# Side-chain substitutions in a minibinder against PurS

The target is bacterial PurS, a subunit of phosphoribosylformylglycinamidine synthase: MKKVTVAVALRESILDPQGVAVKGGLVQLGFAGVEEVRIGKRIELLVADETTDAMIHEMCQKLLVNTVMEDYRFDVEEVTTA

The starting design is an 86-residue helical minibinder: GELSEEEIAEMFNEGAMEMVEEMMSADVDEVEESVERELKNLREKVRERVSSEDLKELVEEYFDFYAEELEKAMEILRRTKAALSQ

The two are predicted to dock like this:
């Protein structure tokens, strides 16, 4: 089996309203050193060993990621079946 | 003239910053309707300056997605307000 971790966030050029709100809130709560916050999604998949990187890109592009607004990256870790 | 994708993105960023700043500077519970109206107005301004069907679809997808992101930002600010009152 493979464990796939997909990190999804708004493209760097796009203002992140959630990030701005979190920064503002943390500063109001007394954490004045917070300079920037970006918020994203972590998606974890357990897939068959036959699953290729190309297939994972296709999953992201077709369903997991809004390719207009978001960027993604993923990591693949093999899971021992023994 | 007709807006480019880059100009559309710039209008989004500018409008979104203004809306989030409004939410942060006022009582978030009191400004939700105003922010929704501002987003609707911005969508109309952009709609008036795009003519290709592909760009029209892009504009709708941008605004639909961003409406959800603004709602999430408002919820974060509500949680902050609750935390400050403890």
């Amino acid at each position: 089996m493979k464990k796939v971790t997909v990190a999804v966030a708004l493209r760097e050029s796009i203002l992140d309203p959630q990030g701005v709100a979190v920064k503002g809130g943390l500063v109001q709560l007394g954490f004045a050193g917070v300079e920037e916050v970006r918020i994203g999604k972590r998606i974890e998949l357990l897939v068959a060993d036959e699953t290729t990187d190309a297939m994972i890109h296709e999953m992201c592009q077709k369903l997991l990621v809004n390719t207009v607004m978001e960027d993604y990256r993923f990591d693949v870790e093999e899971v021992t079946t023994a | 003239g007709e807006l480019s994708e880059e100009e559309i993105a710039e209008m989004f960023n500018e409008g979104a910053m203004e809306m989030v700043e409004e939410m942060m500077s006022a009582d978030v519970d009191e400004v939700e309707e105003s922010v929704e109206r501002e987003l609707k107005n911005l969508r109309e301004k952009v709609r008036e300056r795009v003519s290709s069907e592909d760009l029209k679809e892009l504009v709708e997808e941008y605004f639909d997605f961003y409406a959800e992101e603004l709602e999430k930002a408002m919820e974060i600010l509500r949680r902050t307000k609750a935390a400050l009152s403890q």

The site includes a target loop running through Ser13, Ile14, Leu15 and Asp16, the helix from Pro17 to Leu29, and a neighboring patch around Val68 and Met69. The binder meets it with its first and third helices. All structures and outcomes here are predictions from a structural model, unverified by experiment.

Each candidate is built on, and compared with, the best design so far. Residues belong to the binder unless marked as the target's.

## Phenylalanine in place of Tyr62, arginine in place of Ala83

Both sit on the third helix, Tyr62 against target Met69 and Ala83 against target Leu29. Here's the takeaway for this pair: predicted binding holds steady. Phe62 keeps Met69 and adds target Val68, while Arg83 finds no lasting partner. The aromatic ring may be enough at position 62 here, but neither substitution is kept.

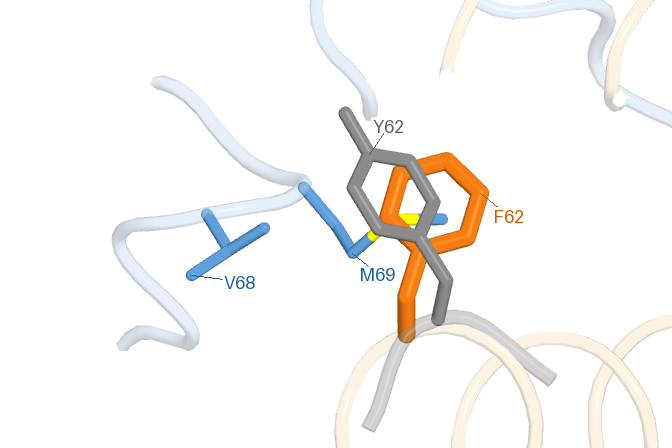
Phenylalanine in place of Tyr62 near target Val68 and Met69, with the old side chain gray, the new one orange and target residues blue. Throughout, dashed lines are the polar contacts of just the one model drawn; only those that persist from model to model count as bonds in the text.

## Proline in place of Val20

The binder's Val20, on the first helix, rests against the target's Pro17 and Val20. Should proline go here, recognition of the target is expected to deteriorate sharply. The model cannot place this candidate reliably. Proline lacks a backbone NH and probably disrupts the helix where it meets the target.

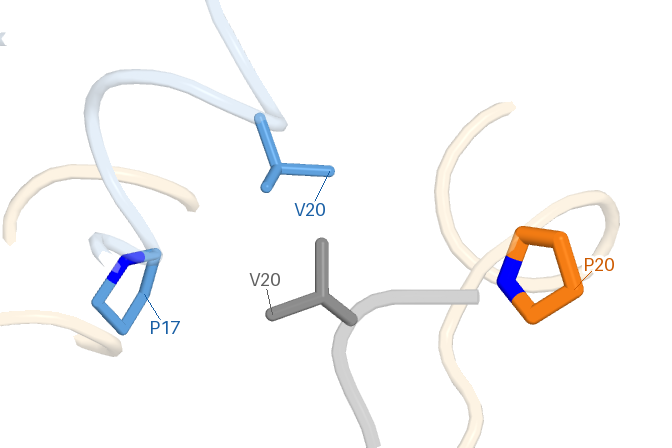
Proline in place of Val20, laid onto the earlier design's pose, with target Pro17 and Val20.

## Phenylalanine in place of Ile76

Ile76, on the third helix, lies against target Gln18, Ala21 and Val22. With phenylalanine, modelled binding is about unchanged. The ring keeps Gln18 and Val22 but loses Ala21, so extra bulk seems tolerated without adding anything. Isoleucine stays.

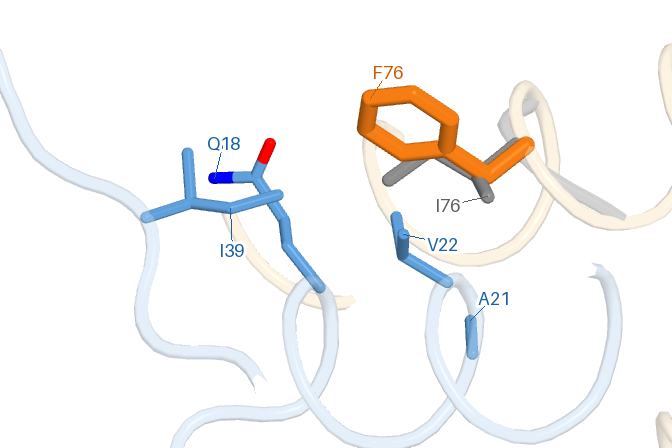
Phenylalanine in place of Ile76, with target Gln18, Ala21, Val22 and Ile39.

## Serine in place of Ala73

Ala73 points its methyl group from the third helix toward target Pro17. Predicted affinity for the serine variant goes down. No dependable binding arrangement emerges, though a hydroxyl may be costly to bury in this snug spot.

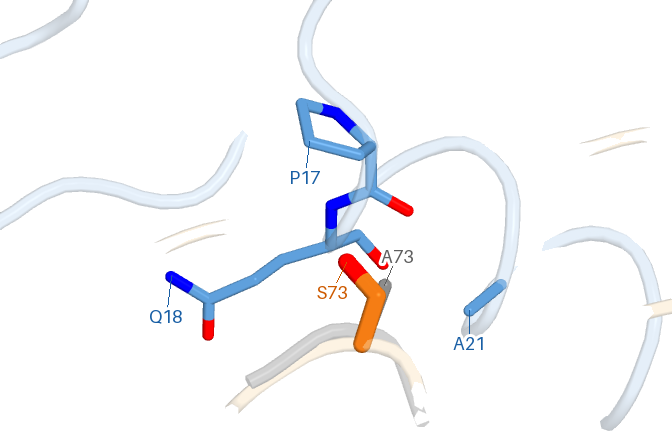
Serine in place of Ala73, with target Pro17, Gln18 and Ala21.

## Phenylalanine in place of Met24 and Ala73, methionine in place of Leu70, serine in place of Leu77

Met24 touches target Val20, Leu70 and Ala73 touch target Pro17, and Leu77 touches target Ala21. The binder with all four substitutions is a far weaker predicted hit than the best design so far. Its position on the target becomes uncertain. Crowding near Pro17 and the loss of a hydrophobic partner for Ala21 are plausible causes, but they cannot be separated.

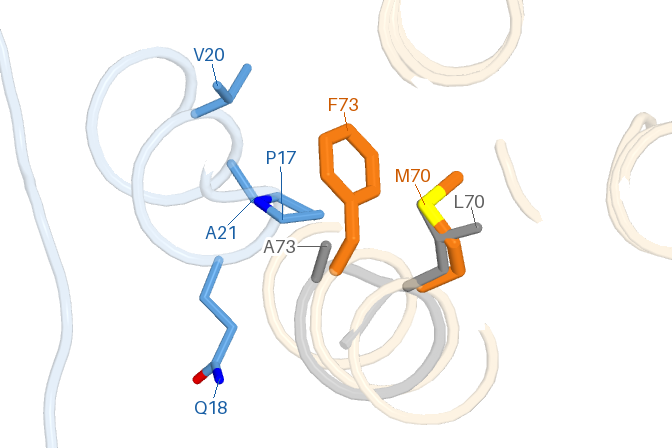
Phenylalanine in place of Ala73 and methionine in place of Leu70, with target Pro17, Gln18, Val20 and Ala21.

## Proline in place of Val28

Val28, on the second helix, makes no lasting contact with the target. The computed binding call for proline here is a gain, and Pro28 is carried forward. It stays off the target too, although Phe65 now reaches target Ile14. The effect is presumably indirect, perhaps from proline stiffening the start of this helix.

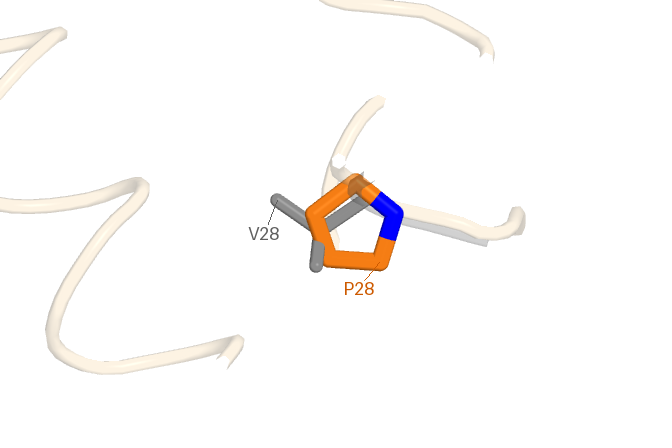
Proline in place of Val28, with no target residue close enough to draw.

## Tyrosine in place of Leu70, leucine in place of Ala83

Leu70 rests on target Pro17, while Ala83 only grazes target Leu29. The takeaway for these two is that predicted binding deteriorates. Tyr70 still meets Pro17, Leu83 settles against Leu29, and Glu69 leans onto target Gln18. These contacts do not explain the loss.

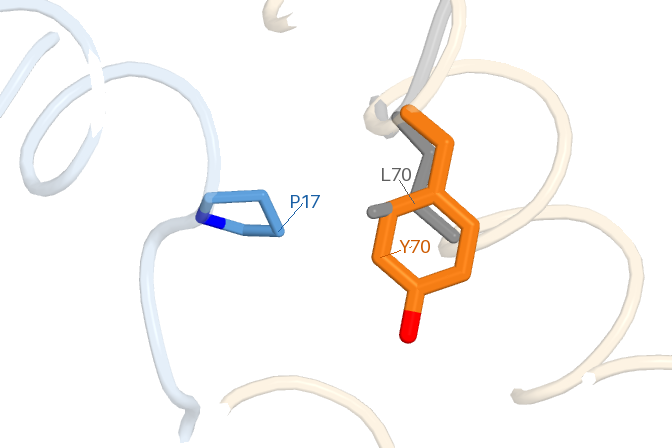
Tyrosine in place of Leu70, with target Pro17.

## Methionine in place of Phe65, phenylalanine in place of Glu69

On the third helix, Phe65 covers target Leu10, Ile14 and Met69. Glu69 touches target Pro17 and hydrogen-bonds to target Gln18, despite the like charge of target Asp16 nearby. Should both be replaced, recognition is predicted to deteriorate greatly. No convincing complex forms in the model. Any relief of charge repulsion is probably outweighed by losing the ring at 65, the hydrogen bond at 69, or both.

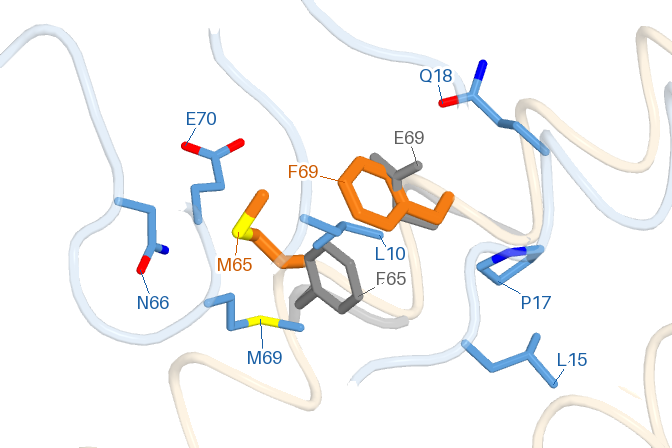
Methionine in place of Phe65 and phenylalanine in place of Glu69, with target residues including Leu10, Pro17, Gln18 and Met69.

## Valine in place of Glu61, phenylalanine in place of Tyr62, aspartate in place of Tyr66, isoleucine in place of Leu84

Glu61 brushes target Asn66, Val68 and Met69, and Tyr62 touches target Ile14 and Met69. Tyr66 lies against target Leu15 and Pro17 and hydrogen-bonds to the Leu15 backbone. Leu84 meets target Gln28 and Leu29.

With these substitutions, modelled binding weakens. Val61 sits against Val68 and Met69, and Phe62 keeps the tyrosine's partners, but Ile84 loses Leu29. Asp66 gives up the hydrogen bond and hardly reaches Pro17, making it a likely, though unproven, contributor.

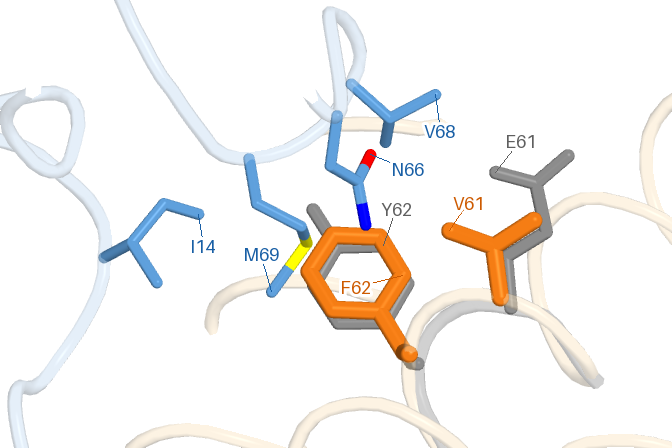
Phenylalanine in place of Tyr62 and valine in place of Glu61, with target Ile14, Asn66, Val68 and Met69.

## Glutamate in place of Ala9

Ala9, on the first helix, has no steady partner on the target. Predicted affinity for the glutamate variant falls. Yet Glu9 forms a salt bridge with target Arg11, hydrogen-bonds to target Ser13 and touches target Ile14. Tyr62 also bonds to Arg11, but both it and Phe65 lose Ile14, shifting toward target Val68 and Asn66 respectively. In this setting, the polar gains may not repay the disturbed packing.

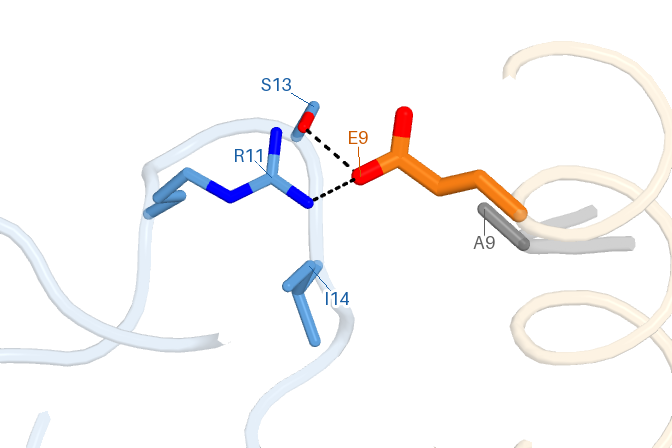
Glutamate in place of Ala9, with target Arg11, Ser13 and Ile14.

## Valine in place of Ala16, leucine in place of Ala83

Ala16, on the first helix, only just reaches target Leu15, as Ala83 does target Leu29. The binder with this pair is a stronger predicted hit, and both substitutions are kept. Val16 nestles against target Leu15 and Pro17, and Leu83 against Leu29, although Phe65 loses target Ile14 and Leu70 loses Pro17. The larger hydrophobic side chains probably fill gaps left by alanine, with their individual shares unknown.

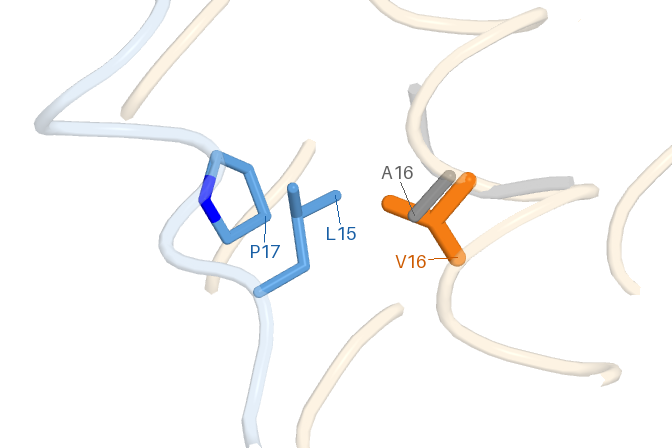
Valine in place of Ala16, with target Leu15 and Pro17.

## Leucine in place of Tyr62, aspartate in place of Glu69

Tyr62 spans target Ile14 and Met69, while Glu69 touches target Pro17 and bonds to target Gln18. The computed binding call for this pair is a large loss. Leu62 keeps only Met69. Asp69 bonds to Gln18, backbone included, but remains near target Asp16. Lost aromatic coverage and a less comfortably placed charge could both contribute.

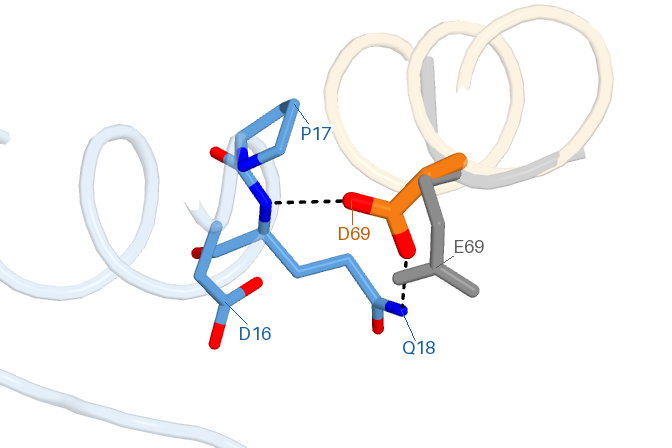
Aspartate in place of Glu69, with target Asp16, Pro17 and Gln18.

## Arginine in place of Glu38, proline in place of Glu53, leucine in place of Tyr62, tyrosine in place of Phe63

Of these residues, only Tyr62 consistently touches the target, at Ile14 and Met69. Here's the takeaway for this set: modelled binding deteriorates. Leu62 again loses Ile14, and the other new residues stay off the target. This hints that position 62 prefers a ring, though effects on the binder's fold are also possible.

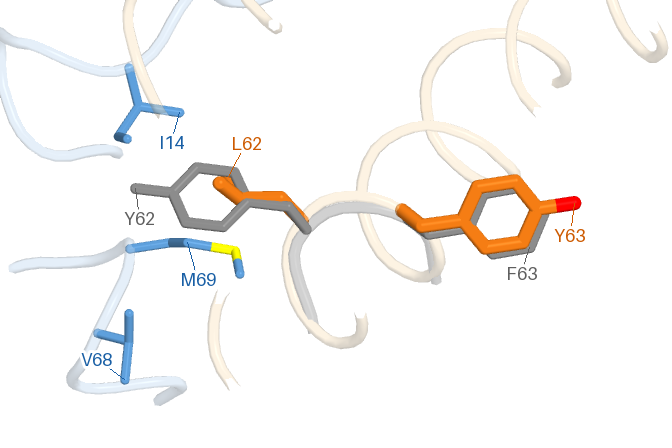
Leucine in place of Tyr62 and tyrosine in place of Phe63, with target Ile14, Val68 and Met69.

## Glutamate in place of Ala9, lysine in place of Glu57, isoleucine in place of Leu77, valine in place of Thr80

Ala9 now skims target Ile14, and Glu57 is clear of the target. On the third helix, Leu77 meets target Ala21 and Thr80 meets target Gly25. Should these substitutions be made, recognition is expected to improve, so all four go forward.

Glu9 pairs with target Arg11, bonds to target Ser13 and touches Ile14. Tyr62 trades Ile14 for a hydrogen bond to Arg11, and Met24 leaves target Val20. Ile77 and Val80 keep their predecessors' partners, while Lys57 has none. Valine may suit the exposed backbone at Gly25 better than polar threonine. Since glutamate alone scored as a loss earlier, any benefit from it seems to depend on the surrounding substitutions.

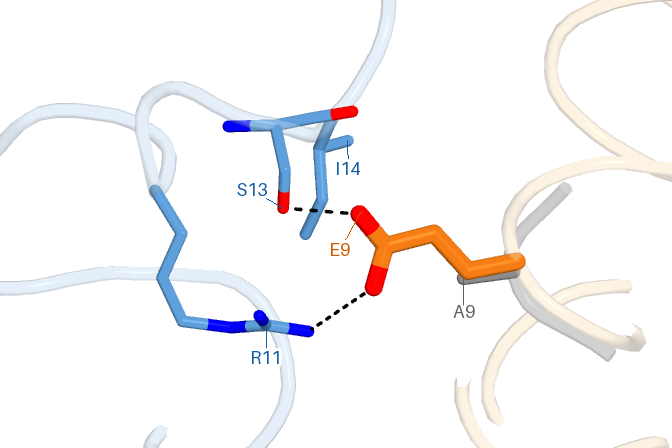
Glutamate in place of Ala9, with target Arg11, Ser13 and Ile14.

## Methionine in place of Tyr66, tryptophan in place of Leu83

Tyr66 bonds to the backbone of target Leu15 and touches target Pro17 and Met69, while Leu83 rests on target Leu29. With this pair, predicted binding weakens. Trp83 keeps Leu29, but Met66 retains only Pro17, and Glu9 packs less well against the target loop. The missing tyrosine hydroxyl is a plausible cause, though tryptophan may contribute.

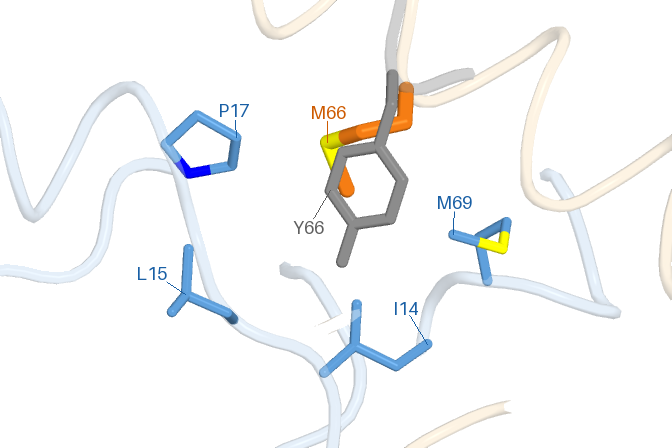
Methionine in place of Tyr66, with target Ile14, Leu15, Pro17 and Met69.

## Aspartate in place of Glu69, serine in place of Ala73

Both old residues touch target Pro17, and Glu69 also bonds to target Gln18. Predicted affinity for this double variant goes down. Asp69 keeps a bond to Gln18, still near target Asp16, and Ser73 adds one to the Gln18 backbone. That extra bond may not cover the cost of taking a hydroxyl out of water, consistent with serine's earlier result alone.

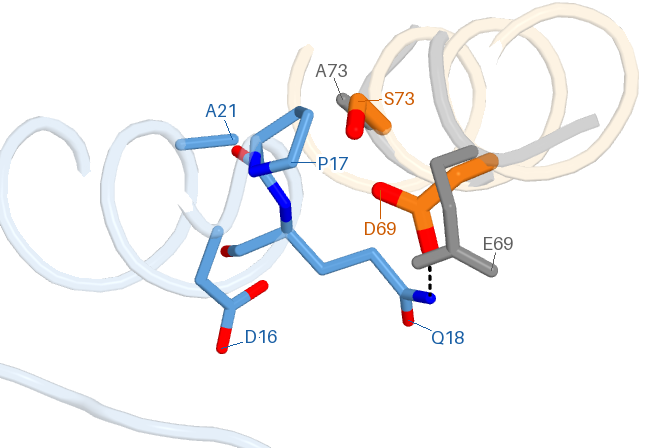
Aspartate in place of Glu69 and serine in place of Ala73, with target Asp16, Pro17, Gln18 and Ala21.

## Valine in place of Tyr66

Tyr66 links the target's Leu15 backbone with its Pro17 and Met69. The binder with valine here is a weaker predicted hit than the best design so far. Val66 scarcely reaches Pro17 and cannot make the hydrogen bond, and new contacts from Tyr62 and Phe65 do not compensate. This single substitution, together with the aspartate and methionine candidates, suggests that the position needs tyrosine's reach, its hydroxyl, or both.

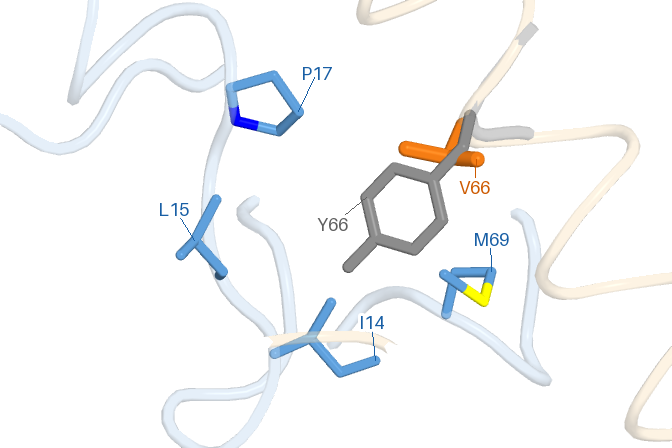
Valine in place of Tyr66, with target Ile14, Leu15, Pro17 and Met69.

## Alanine in place of Glu9, phenylalanine in place of Ala73

Glu9 engages target Arg11, Ser13 and Ile14, and Ala73 touches target Pro17. The modelled binding call for this pair is a heavy loss. Ala9 loses hold of the target, and Tyr62 no longer bonds to Arg11. Phe73 reaches target Pro17 and Ala21, but the binder's Val16 and Val20 both leave Pro17. The ring may wedge the surfaces apart, although the lost polar contacts could matter too.

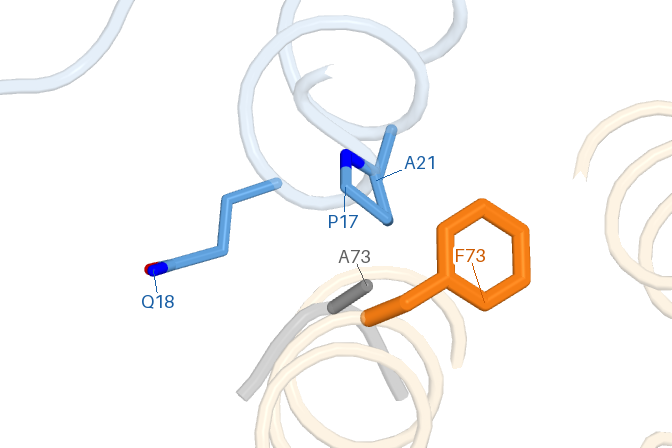
Phenylalanine in place of Ala73, with target Pro17, Gln18 and Ala21.

## Tryptophan in place of Val20

The binder's Val20 fits against the target's Pro17 and Val20. The takeaway for tryptophan is that predicted binding deteriorates severely. Trp20 touches target Val20 and Ala21 but loses Pro17, probably because it is too large for the space. With the proline result, this suggests a need for a compact side chain that leaves the helix intact.

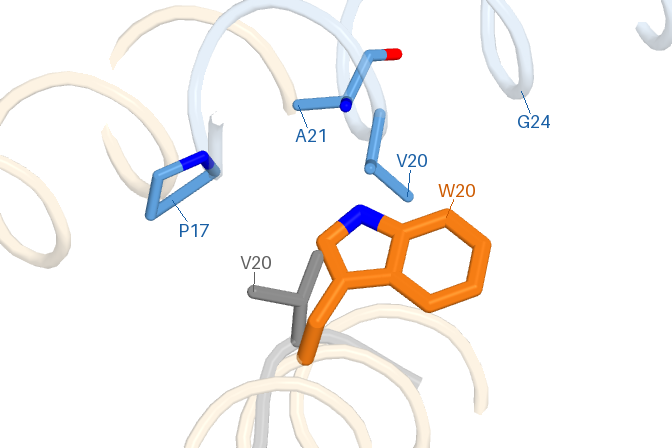
Tryptophan in place of Val20, with target Pro17, Val20, Ala21 and Gly24.

## What the predictions favor against PurS

The best design overall carries Glu9, Val16, Pro28, Lys57, Ile77, Val80 and Leu83: GELSEEEIEEMFNEGVMEMVEEMMSADPDEVEESVERELKNLREKVRERVSSEDLKKLVEEYFDFYAEELEKAMEIIRRVKALLSQ

It is predicted to bind far better than the starting design, and its interface is modelled with confidence.

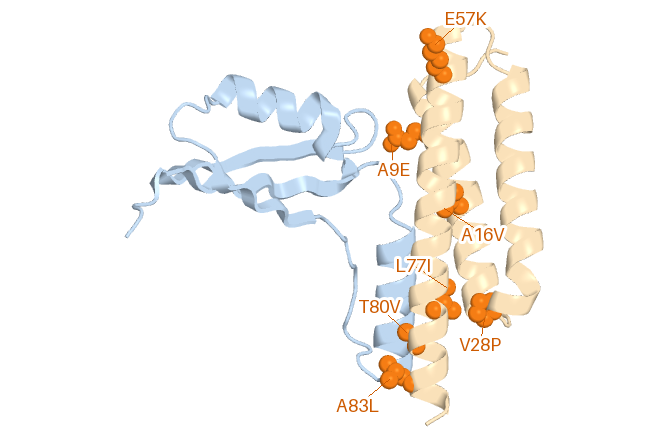
The whole final complex, with the target pale blue, the binder pale orange and side chains that differ from the start as orange spheres.

The predictions favor a close, mostly hydrophobic fit around target Leu15 and Pro17, with compact side chains at binder positions 16, 20 and 73 and methionine at 17. Tyr66 and Asn13 hydrogen-bond to the target loop's backbone, while aromatic rings at 62 and 65 cover target Met69. Glu69 supplies a hydrogen bond to target Gln18 despite the nearby Asp16.

Along the target helix from Ala21 to Leu29, the favored design uses aliphatic residues at 76, 77, 80, 83 and 84, with phenylalanine tolerated at 76. At the edge of the site, Glu9 can pair with target Arg11, but it appears in a predicted gain only alongside other substitutions.

The predictions argue against proline or tryptophan at 20, serine at 73 and replacing Tyr66. Less directly, they disfavor a bulky ring at 73, leucine at 62 and replacing Glu69. They also discourage adding polar contacts at the expense of existing hydrophobic packing.